# Side-chain replacements in an antibody Fv modelled against a tyrocidine synthase carrier domain

The target was the carrier domain of tyrocidine synthase 3 from Brevibacillus parabrevis.

Target sequence: APRNEWEAKLAAIWESVLGVEPIGVHDHFFELGGHSLKAMHVISLLQRSFQVDVPLKVLFESPTIAGLAPLVAAAR

Starting Fv, numbered sequentially along each chain: VH: QVQLQQPGAELVKPGASVKLSCKASGYTFTNYEMNWVKQRPGQGLEWIGNVLPKLGTINYNEKFKNKATLTVDTSSSTAYMQLSSLTSDDSAFYYCVRLDFDGFDYWGQGTLVTVSA VL: EIVMTQAAPSVPVTPGESVSISCRSSKSLLVGEDVLYLNWFLQRPGQSPQLLIYRASNRASGVPDRFSGSGSETAFTLRTSRVEAEDVGVYYCMQFKELPFTFGSGTKLELK

In silico complex, binder last:
């Protein structure tokens, strides 16, 4: 379960893109059916919903919500 | 299977407001951004804005920021667009459109708004 | 904002001919190494737009294989071979890389 505001926001975006819920904060994006096109969609939704610019590679390097949330928070 | 149902026409007076509906079916409404597009008769297409229902987050084209208000009702899988302070320039078809990562894959049939005294 | 340009407002065609429709963007539509955020739509008379081609070169479900798309970062082409009467309408390109999403002005395909 999400433990803070950014983990909750990322979970909502991942649920939309992946069509899977609930998503645990330690679940791996690419093990849940993610791929590069869906990862690009996640990045686009972060920009559109929260005006946060995150390089695509960051999702590949930190493919869990728990790992990604502090990086997204720092980029804002 | 995916359907976006819109009323066919709305006749309104200048200065009034109108609230257009778009009822979605055949998919998980909350997982896709709903977009709105304007087309004056015989003219091109303009993107108005969108909403992601799962978060309630909204983006507006700056040209429409003071004209359109986008909302959703997730319990009825319905998106709404309110147009305010109507003038003849607002007479147009208005489409709702689902955004998938493949783009605008399903369009409503559009509502023709006619602003006439 | 990304400007989408379709230079030809109409293209007259005889059934059975091949035709190409061009679209240019004011900025690159490339995302990552090889994904182009450019779509094509057909609006037949009296109908809402219909997705034909997504991400520059992929046919949408139910679209005949006589339609194809190609392009590079800022220059895109929709081609249809052996034009049929049902292909008459206005073709729009659209970018979905950046907000606001923007459309070309449209190219009307007309039978001679």
């Amino acid at each position: 379960a999400p433990r803070n505001e950014w983990e909750a926001k990322l979970a909502a975006i991942w649920e939309s893109v992946l069509g899977v819920e609930p998503i645990g904060v330690h679940d791996h994006f690419f093990e849940l059916g993610g791929h590069s096109l869906k990862a690009m969609h996640v990045i686009s939704l972060l920009q559109r919903s929260f005006q946060v610019d995150v390089p695509l590679k960051v999702l590949f390097e930190s493919p869990t919500i728990a790992g990604l949330a502090p990086l997204v928070a720092a980029a804002r | 299977q995916v359907q976006l149902q819109q009323p066919g026409a709305e006749l309104v007076k200048p200065g009034a407001s109108v609230k257009l509906s778009c009822k979605a079916s055949g998919y998980t409404f909350t997982n896709y951004e709903m977009n709105w597009v304007k087309q004056r008769p015989g003219q091109g297409l303009e993107w108005i804005g969108n909403v992601l229902p799962k978060l309630g987050t909204i983006n507006y084209n700056e040209k429409f920021k003071n004209k359109a208000t986008l909302t959703v009702d997730t319990s009825s899988s319905t998106a709404y667009m309110q147009l305010s302070s109507l003038t003849s320039d607002d007479s147009a078809f208005y489409y709702c459109v689902r955004l998938d990562f493949d783009g605008f894959d399903y369009w409503g049939q559009g509502t023709l708004v006619t602003v006439s005294a | 904002e990304i400007v989408m340009t379709q230079a030809a407002p109409s293209v007259p065609v005889t059934p059975g001919e091949s035709v190409s429709i061009s679209c240019r963007s004011s900025k690159s539509l490339l995302v990552g190494e090889d994904v182009l955020y450019l779509n094509w739509f057909l609006q037949r008379p009296g109908q809402s737009p219909q997705l034909l081609i997504y991400r520059a070169s992929n046919r949408a479900s139910g679209v005949p294989d006589r339609f194809s798309g190609s392009g590079s970062e800022t220059a895109f082409t929709l081609r249809t071979s052996r034009v049929e009467a049902e292909d008459v309408g206005v073709y729009y390109c659209m970018q979905f890389k950046e907000l606001p999403f923007t459309f070309g002005s449209g190219t009307k395909l007309e039978l001679k």

All structures were computer models, and the effects on binding were predicted from them rather than measured.

(1) The first mutant changed heavy-chain Tyr32 to Leu, light-chain Tyr37 to Ile and light-chain Arg55 to Lys. Predicted binding was reduced. The original residues had only grazed the target: Tyr32 at Ser16, Tyr37 at Met40 and Ser44, and Arg55 at Leu37. The mutant could not be placed reliably, and such marginal contacts did not explain the loss.

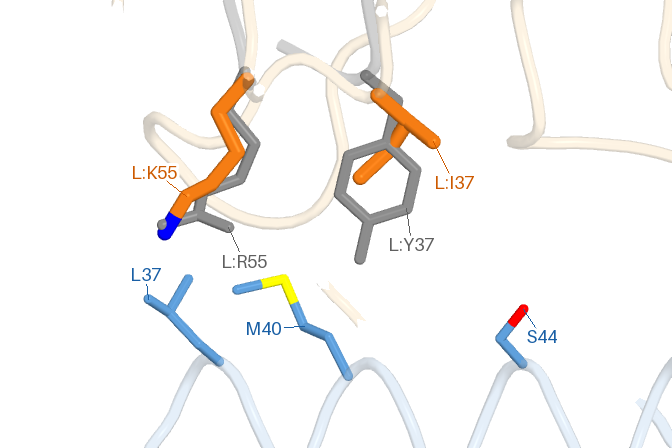
Light-chain Tyr37 to Ile and Arg55 to Lys near target Leu37, Met40 and Ser44, with old side chains gray, new ones orange and target residues blue. The close-ups each come from a single predicted structure, whose polar contacts are dashed; the text counts only contacts that most of the models share.

(2) Changing heavy-chain Lys54 to Phe and light-chain Tyr37 to Asp greatly reduced predicted binding. Lys54 had lain against target Ala12, Glu15 and Ser16, forming salt bridges with Glu15 and Glu21. No dependable pose emerged, but an uncharged ring cannot pair with those carboxylates, which probably contributed.

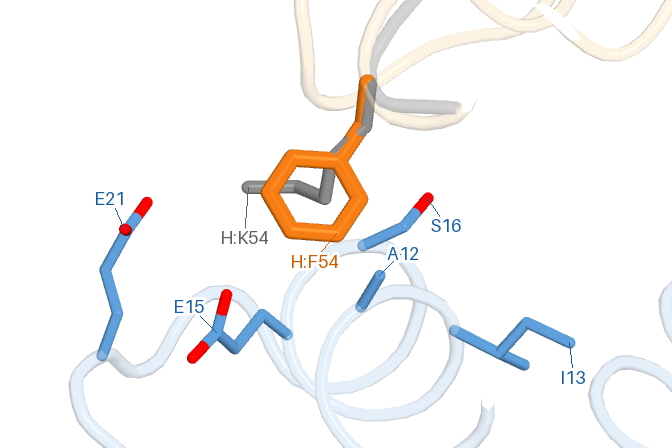
Heavy-chain Lys54 to Phe, overlaid on the earlier pose, near target Ala12, Glu15, Ser16 and Glu21.

(3) With heavy-chain Thr57 changed to Asn and light-chain Phe101 to Tyr, predicted binding was reduced. Thr57 had hydrogen-bonded to target Ser49, while Phe101 rested on target Arg48. The new arrangement was uncertain. Asparagine can also form hydrogen bonds, but its different reach may have suited Ser49 less well.

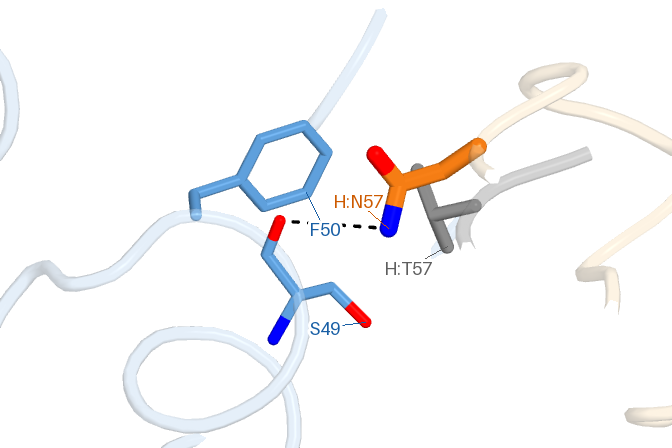
Heavy-chain Thr57 to Asn beside target Ser49 and Phe50.

(4) Heavy-chain Asn59 to Arg, again with light-chain Phe101 to Tyr, reduced predicted binding sharply. Asn59 had formed a hydrogen bond to the backbone of target Arg48. Although the pose was unresolved, the steeper fall than in the previous mutant suggested that a long, positive side chain was unwelcome beside that arginine.

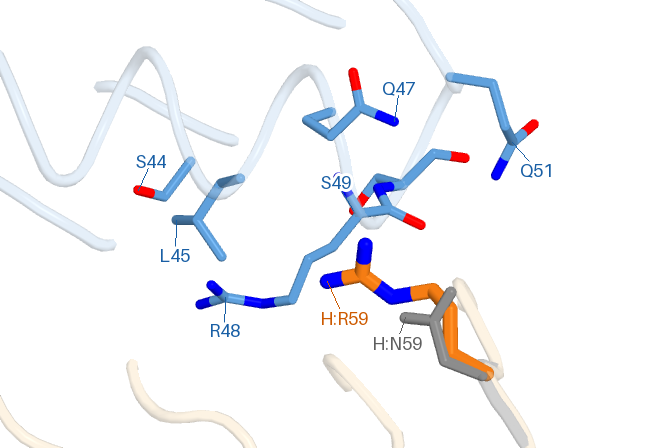
Heavy-chain Asn59 to Arg, overlaid on the earlier pose, near target Arg48, Ser49 and Gln51.

(5) Two heavy-chain replacements, Leu52 to Phe and Leu99 to Tyr, improved predicted binding, and this mutant succeeded the starting Fv as the best design so far. In CDR-H2, Leu52 had only brushed target Ser16 and Ser49, whereas Phe52 packed against Ser16 and Leu45. In CDR-H3, Tyr99 reached target Arg48 where leucine had made no lasting contact. Heavy-chain Glu33 and Phe101 also gained packing, on target Arg48 and Val17 respectively. The rings plausibly filled space the leucines had left open, though their separate contributions were unknown.

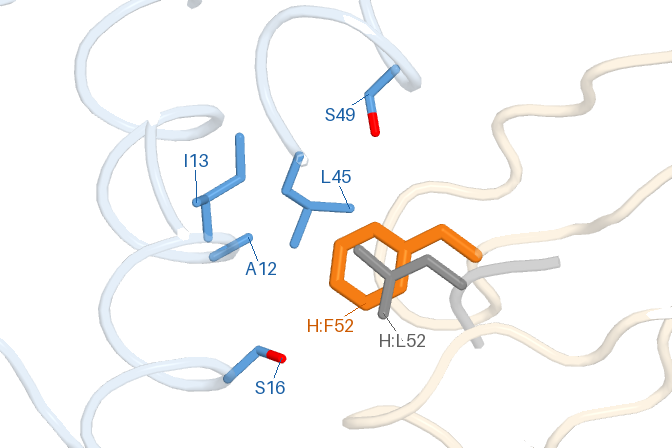
Heavy-chain Leu52 to Phe near target Ser16, Leu45 and Ser49.

(6) The next mutant combined heavy-chain Asn50 to Glu and Thr57 to His with light-chain Val31 to Phe. Its predicted binding was much reduced. Asn50 had skirted target Arg48, Thr57 had engaged target Ser49 and Phe50, and Val31 had rested on target Met40. With no reliable pose, crowding by the two new rings remained only a possibility.

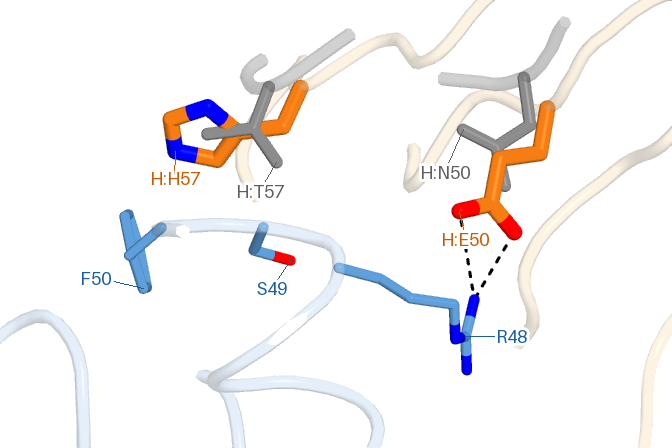
Heavy-chain Thr57 to His and Asn50 to Glu near target Arg48, Ser49 and Phe50.

(7) Heavy-chain Tyr32 to His and Lys54 to Arg, together with light-chain Leu99 to Val, improved predicted binding, and all three were retained. Arg54 preserved the salt bridges to target Glu15 and Glu21, and packed on Ala12 and Ser16 instead of Ala12 and Glu15. Its broad guanidinium group may have suited the paired acids. Val99 still touched target Arg48, and neither residue at position 32 made steady contact. Elsewhere, heavy-chain Leu55 gained packing on target Ile13, and heavy-chain Asn59 on Arg48. Heavy-chain Tyr99 shifted from target Arg48 to His41, and heavy-chain Thr57 left Phe50.

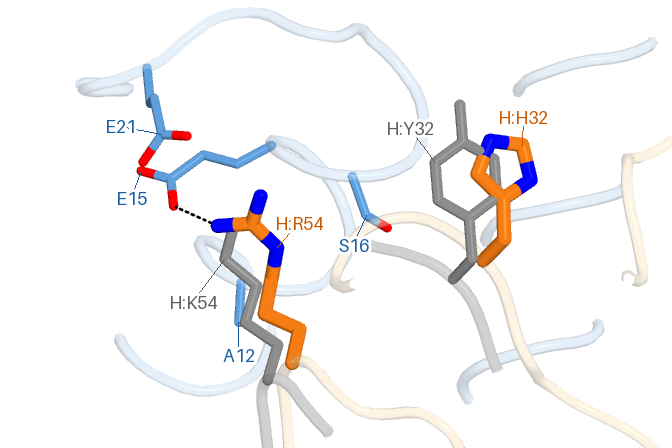
Heavy-chain Lys54 to Arg and Tyr32 to His near target Ala12, Glu15, Ser16 and Glu21.

(8) When heavy-chain Asp100 was changed to Thr and light-chain Val35 to Glu, predicted binding improved, making this the best design so far. Position 100 had no persistent target contact before or after, and Glu35 lay against target Leu37 and Met40 as valine had. Heavy-chain Tyr99 regained its contact with target Arg48, perhaps through an adjustment of CDR-H3. The replaced residues' own contacts did not account for the gain.

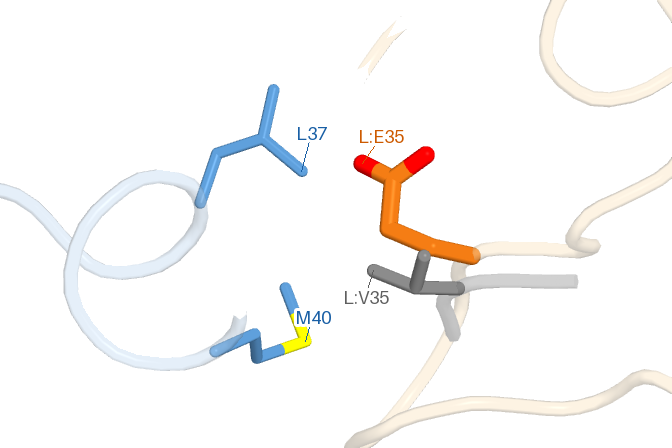
Light-chain Val35 to Glu beside target Leu37 and Met40.

(9) The heavy-chain pair Asn31 to Leu and Arg54 to Tyr left predicted binding greatly reduced. Both original residues had touched target Ser16, and Arg54 had paired with Glu15 and Glu21. The model gave no trustworthy pose. As with phenylalanine earlier, loss of the positive charge at position 54 was a likely cause.

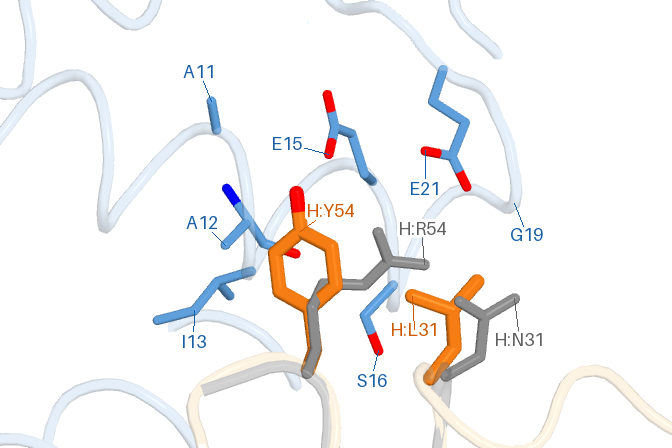
Heavy-chain Arg54 to Tyr and Asn31 to Leu, overlaid on the earlier pose, near target Glu15, Ser16 and Glu21.

(10) Heavy-chain Leu55 to Thr was combined with light-chain Glu35 to Met and Tyr37 to Glu, and predicted binding was strongly reduced. Leu55 had covered a hydrophobic patch formed by target Ala12, Ile13 and Phe50, which the shorter, polar threonine would probably fill poorly. Both light-chain residues had bordered target Leu37 and Met40, Tyr37 only loosely. The new contacts could not be established.

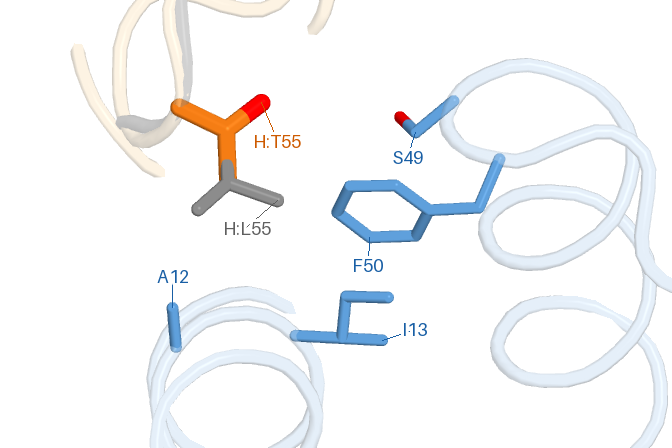
Heavy-chain Leu55 to Thr, overlaid on the earlier pose, near target Ala12, Ile13 and Phe50.

(11) Heavy-chain Leu55 to Ile with light-chain Arg55 to Lys also produced a large reduction in predicted binding, and the pose was uncertain. Isoleucine is as hydrophobic as leucine but branches nearer the backbone, so shape may have mattered at the same patch. Lysine, meanwhile, may not have reproduced the packing of Arg55 on target Leu37.

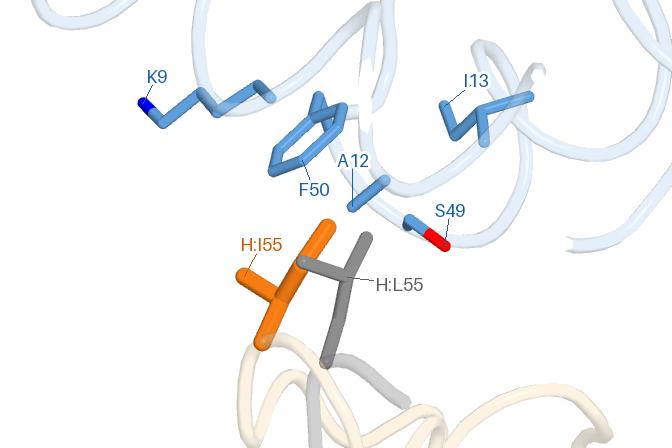
Heavy-chain Leu55 to Ile near target Ala12, Ile13 and Phe50.

(12) After heavy-chain Tyr99 was changed to Phe and light-chain Gly32 to Ser, predicted binding was greatly reduced. Tyr99 had packed on target His41 and Arg48, but Phe99 held neither, and heavy-chain Phe52 lost target Leu45. Ser32 reached target Leu56 where glycine had grazed Met40, and light-chain Tyr37 settled on Met40. The tyrosine hydroxyl may have helped seat the ring, although no hydrogen bond to the target was seen and the serine could also have shifted the interface.

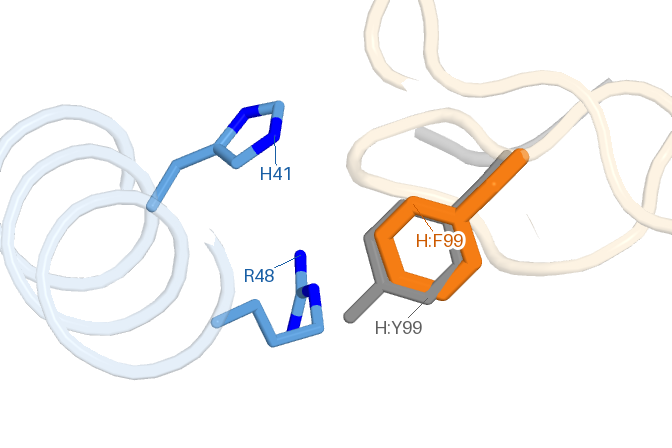
Heavy-chain Tyr99 to Phe near target His41 and Arg48.

(13) Replacing heavy-chain Asn59 with Tyr and Tyr99 with Glu reduced predicted binding severely. Both original residues had packed on target Arg48, and Asn59 had also bonded to its backbone. No firm pose was obtained. Tyrosine may have been too bulky for that bond, while glutamate, despite its complementary charge, offered no ring to lie against target Arg48 and His41.

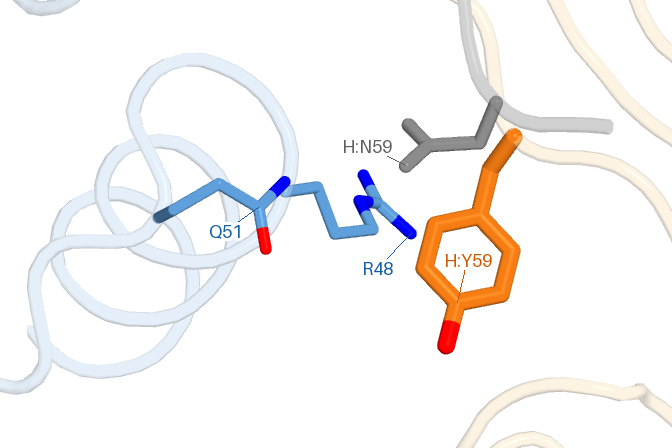
Heavy-chain Asn59 to Tyr near target Arg48 and Gln51.

(14) For heavy-chain Phe52 to Ile with light-chain Val99 to Pro, predicted binding was far lower and the placement unreliable. Isoleucine probably could not span target Ser16 and Leu45 as the ring had. Proline may also have distorted CDR-L3, where Val99 had met target Arg48.

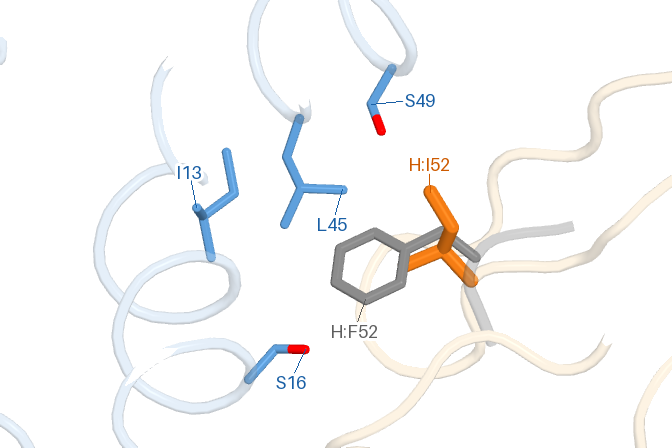
Heavy-chain Phe52 to Ile near target Ser16 and Leu45.

(15) Heavy-chain Asn31 to Thr and Tyr99 to Leu were joined by light-chain Arg55 to Gly, and predicted binding was greatly reduced. Thr31 maintained the contact with target Ser16. Leu99, however, lost target His41 and only skimmed Arg48, while Gly55 gave up target Leu37. Heavy-chain Asn59 also stopped packing on Arg48. These losses apparently outweighed a new hydrogen bond from light-chain Tyr37 to target Ser44.

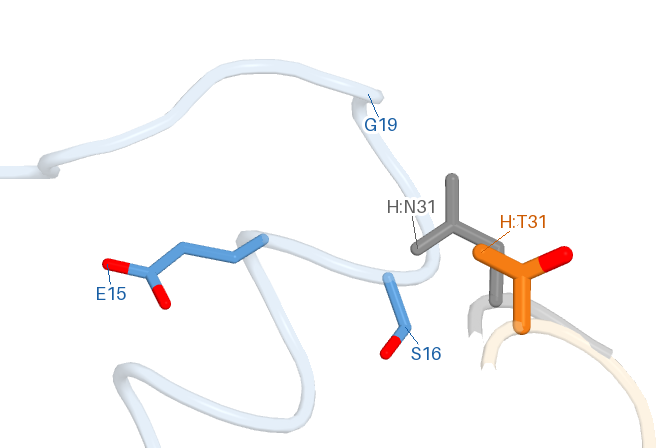
Heavy-chain Asn31 to Thr near target Glu15, Ser16 and Gly19.

(16) The heavy-chain replacements Phe52 to Thr and Arg54 to Asn caused a large reduction in predicted binding. They removed the ring that had covered target Ser16 and Leu45 and the charge that had engaged Glu15 and Glu21. The pose was indeterminate, but two short, neutral side chains seemed unlikely to supply either interaction.

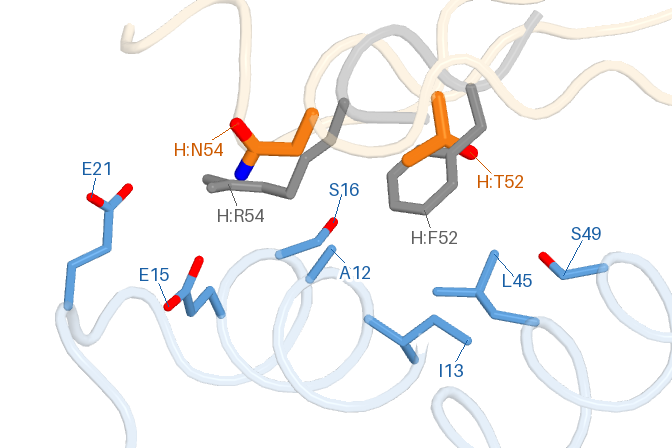
Heavy-chain Arg54 to Asn and Phe52 to Thr near target Glu15, Ser16, Glu21 and Leu45.

The eighth mutant was the best overall, with a confidently modelled interface and predicted binding greatly improved over the start. It carried heavy-chain His32, Phe52, Arg54, Tyr99 and Thr100, and light-chain Glu35 and Val99.

Final sequence: VH: QVQLQQPGAELVKPGASVKLSCKASGYTFTNHEMNWVKQRPGQGLEWIGNVFPRLGTINYNEKFKNKATLTVDTSSSTAYMQLSSLTSDDSAFYYCVRYTFDGFDYWGQGTLVTVSA VL: EIVMTQAAPSVPVTPGESVSISCRSSKSLLVGEDELYLNWFLQRPGQSPQLLIYRASNRASGVPDRFSGSGSETAFTLRTSRVEAEDVGVYYCMQFKEVPFTFGSGTKLELK

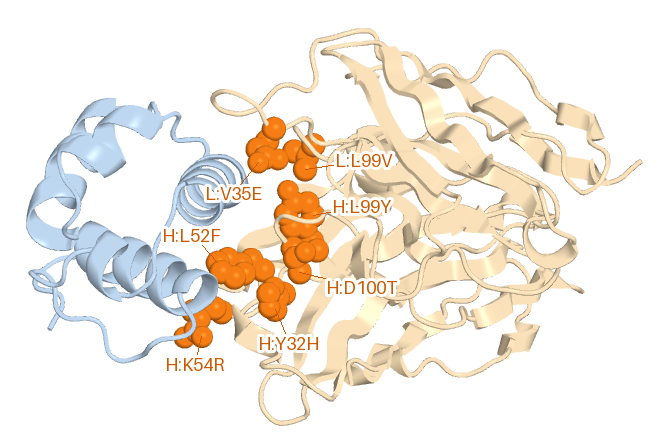
The final complex, with the target pale blue, the binder pale orange and side chains differing from the start as orange spheres.

Because replacements were always combined, preferences at single positions remained inferences. In the heavy chain, the predictions favored a positive residue at 54 for target Glu15 and Glu21, phenylalanine at 52 across Ser16 and Leu45, and leucine at 55 on Ala12, Ile13 and Phe50. They also favored tyrosine at 99 against His41 and Arg48, and the small hydrogen-bonding residues Thr57 and Asn59 at Ser49 and the Arg48 backbone. Target Arg48 was further held by a salt bridge from heavy-chain Glu33 and by packing from light-chain Val99 and Phe101. Target Leu37 and Met40 were covered by light-chain Val31, Glu35 and Arg55, with heavy-chain Phe101.

The predictions disfavored mutants with a neutral residue at heavy-chain 54, bulky residues at 57 or 59, β-branched residues at 52 or 55, or any tested substitute for Tyr99. They likewise favored leaving light-chain Tyr37, Arg55 and Phe101 in place.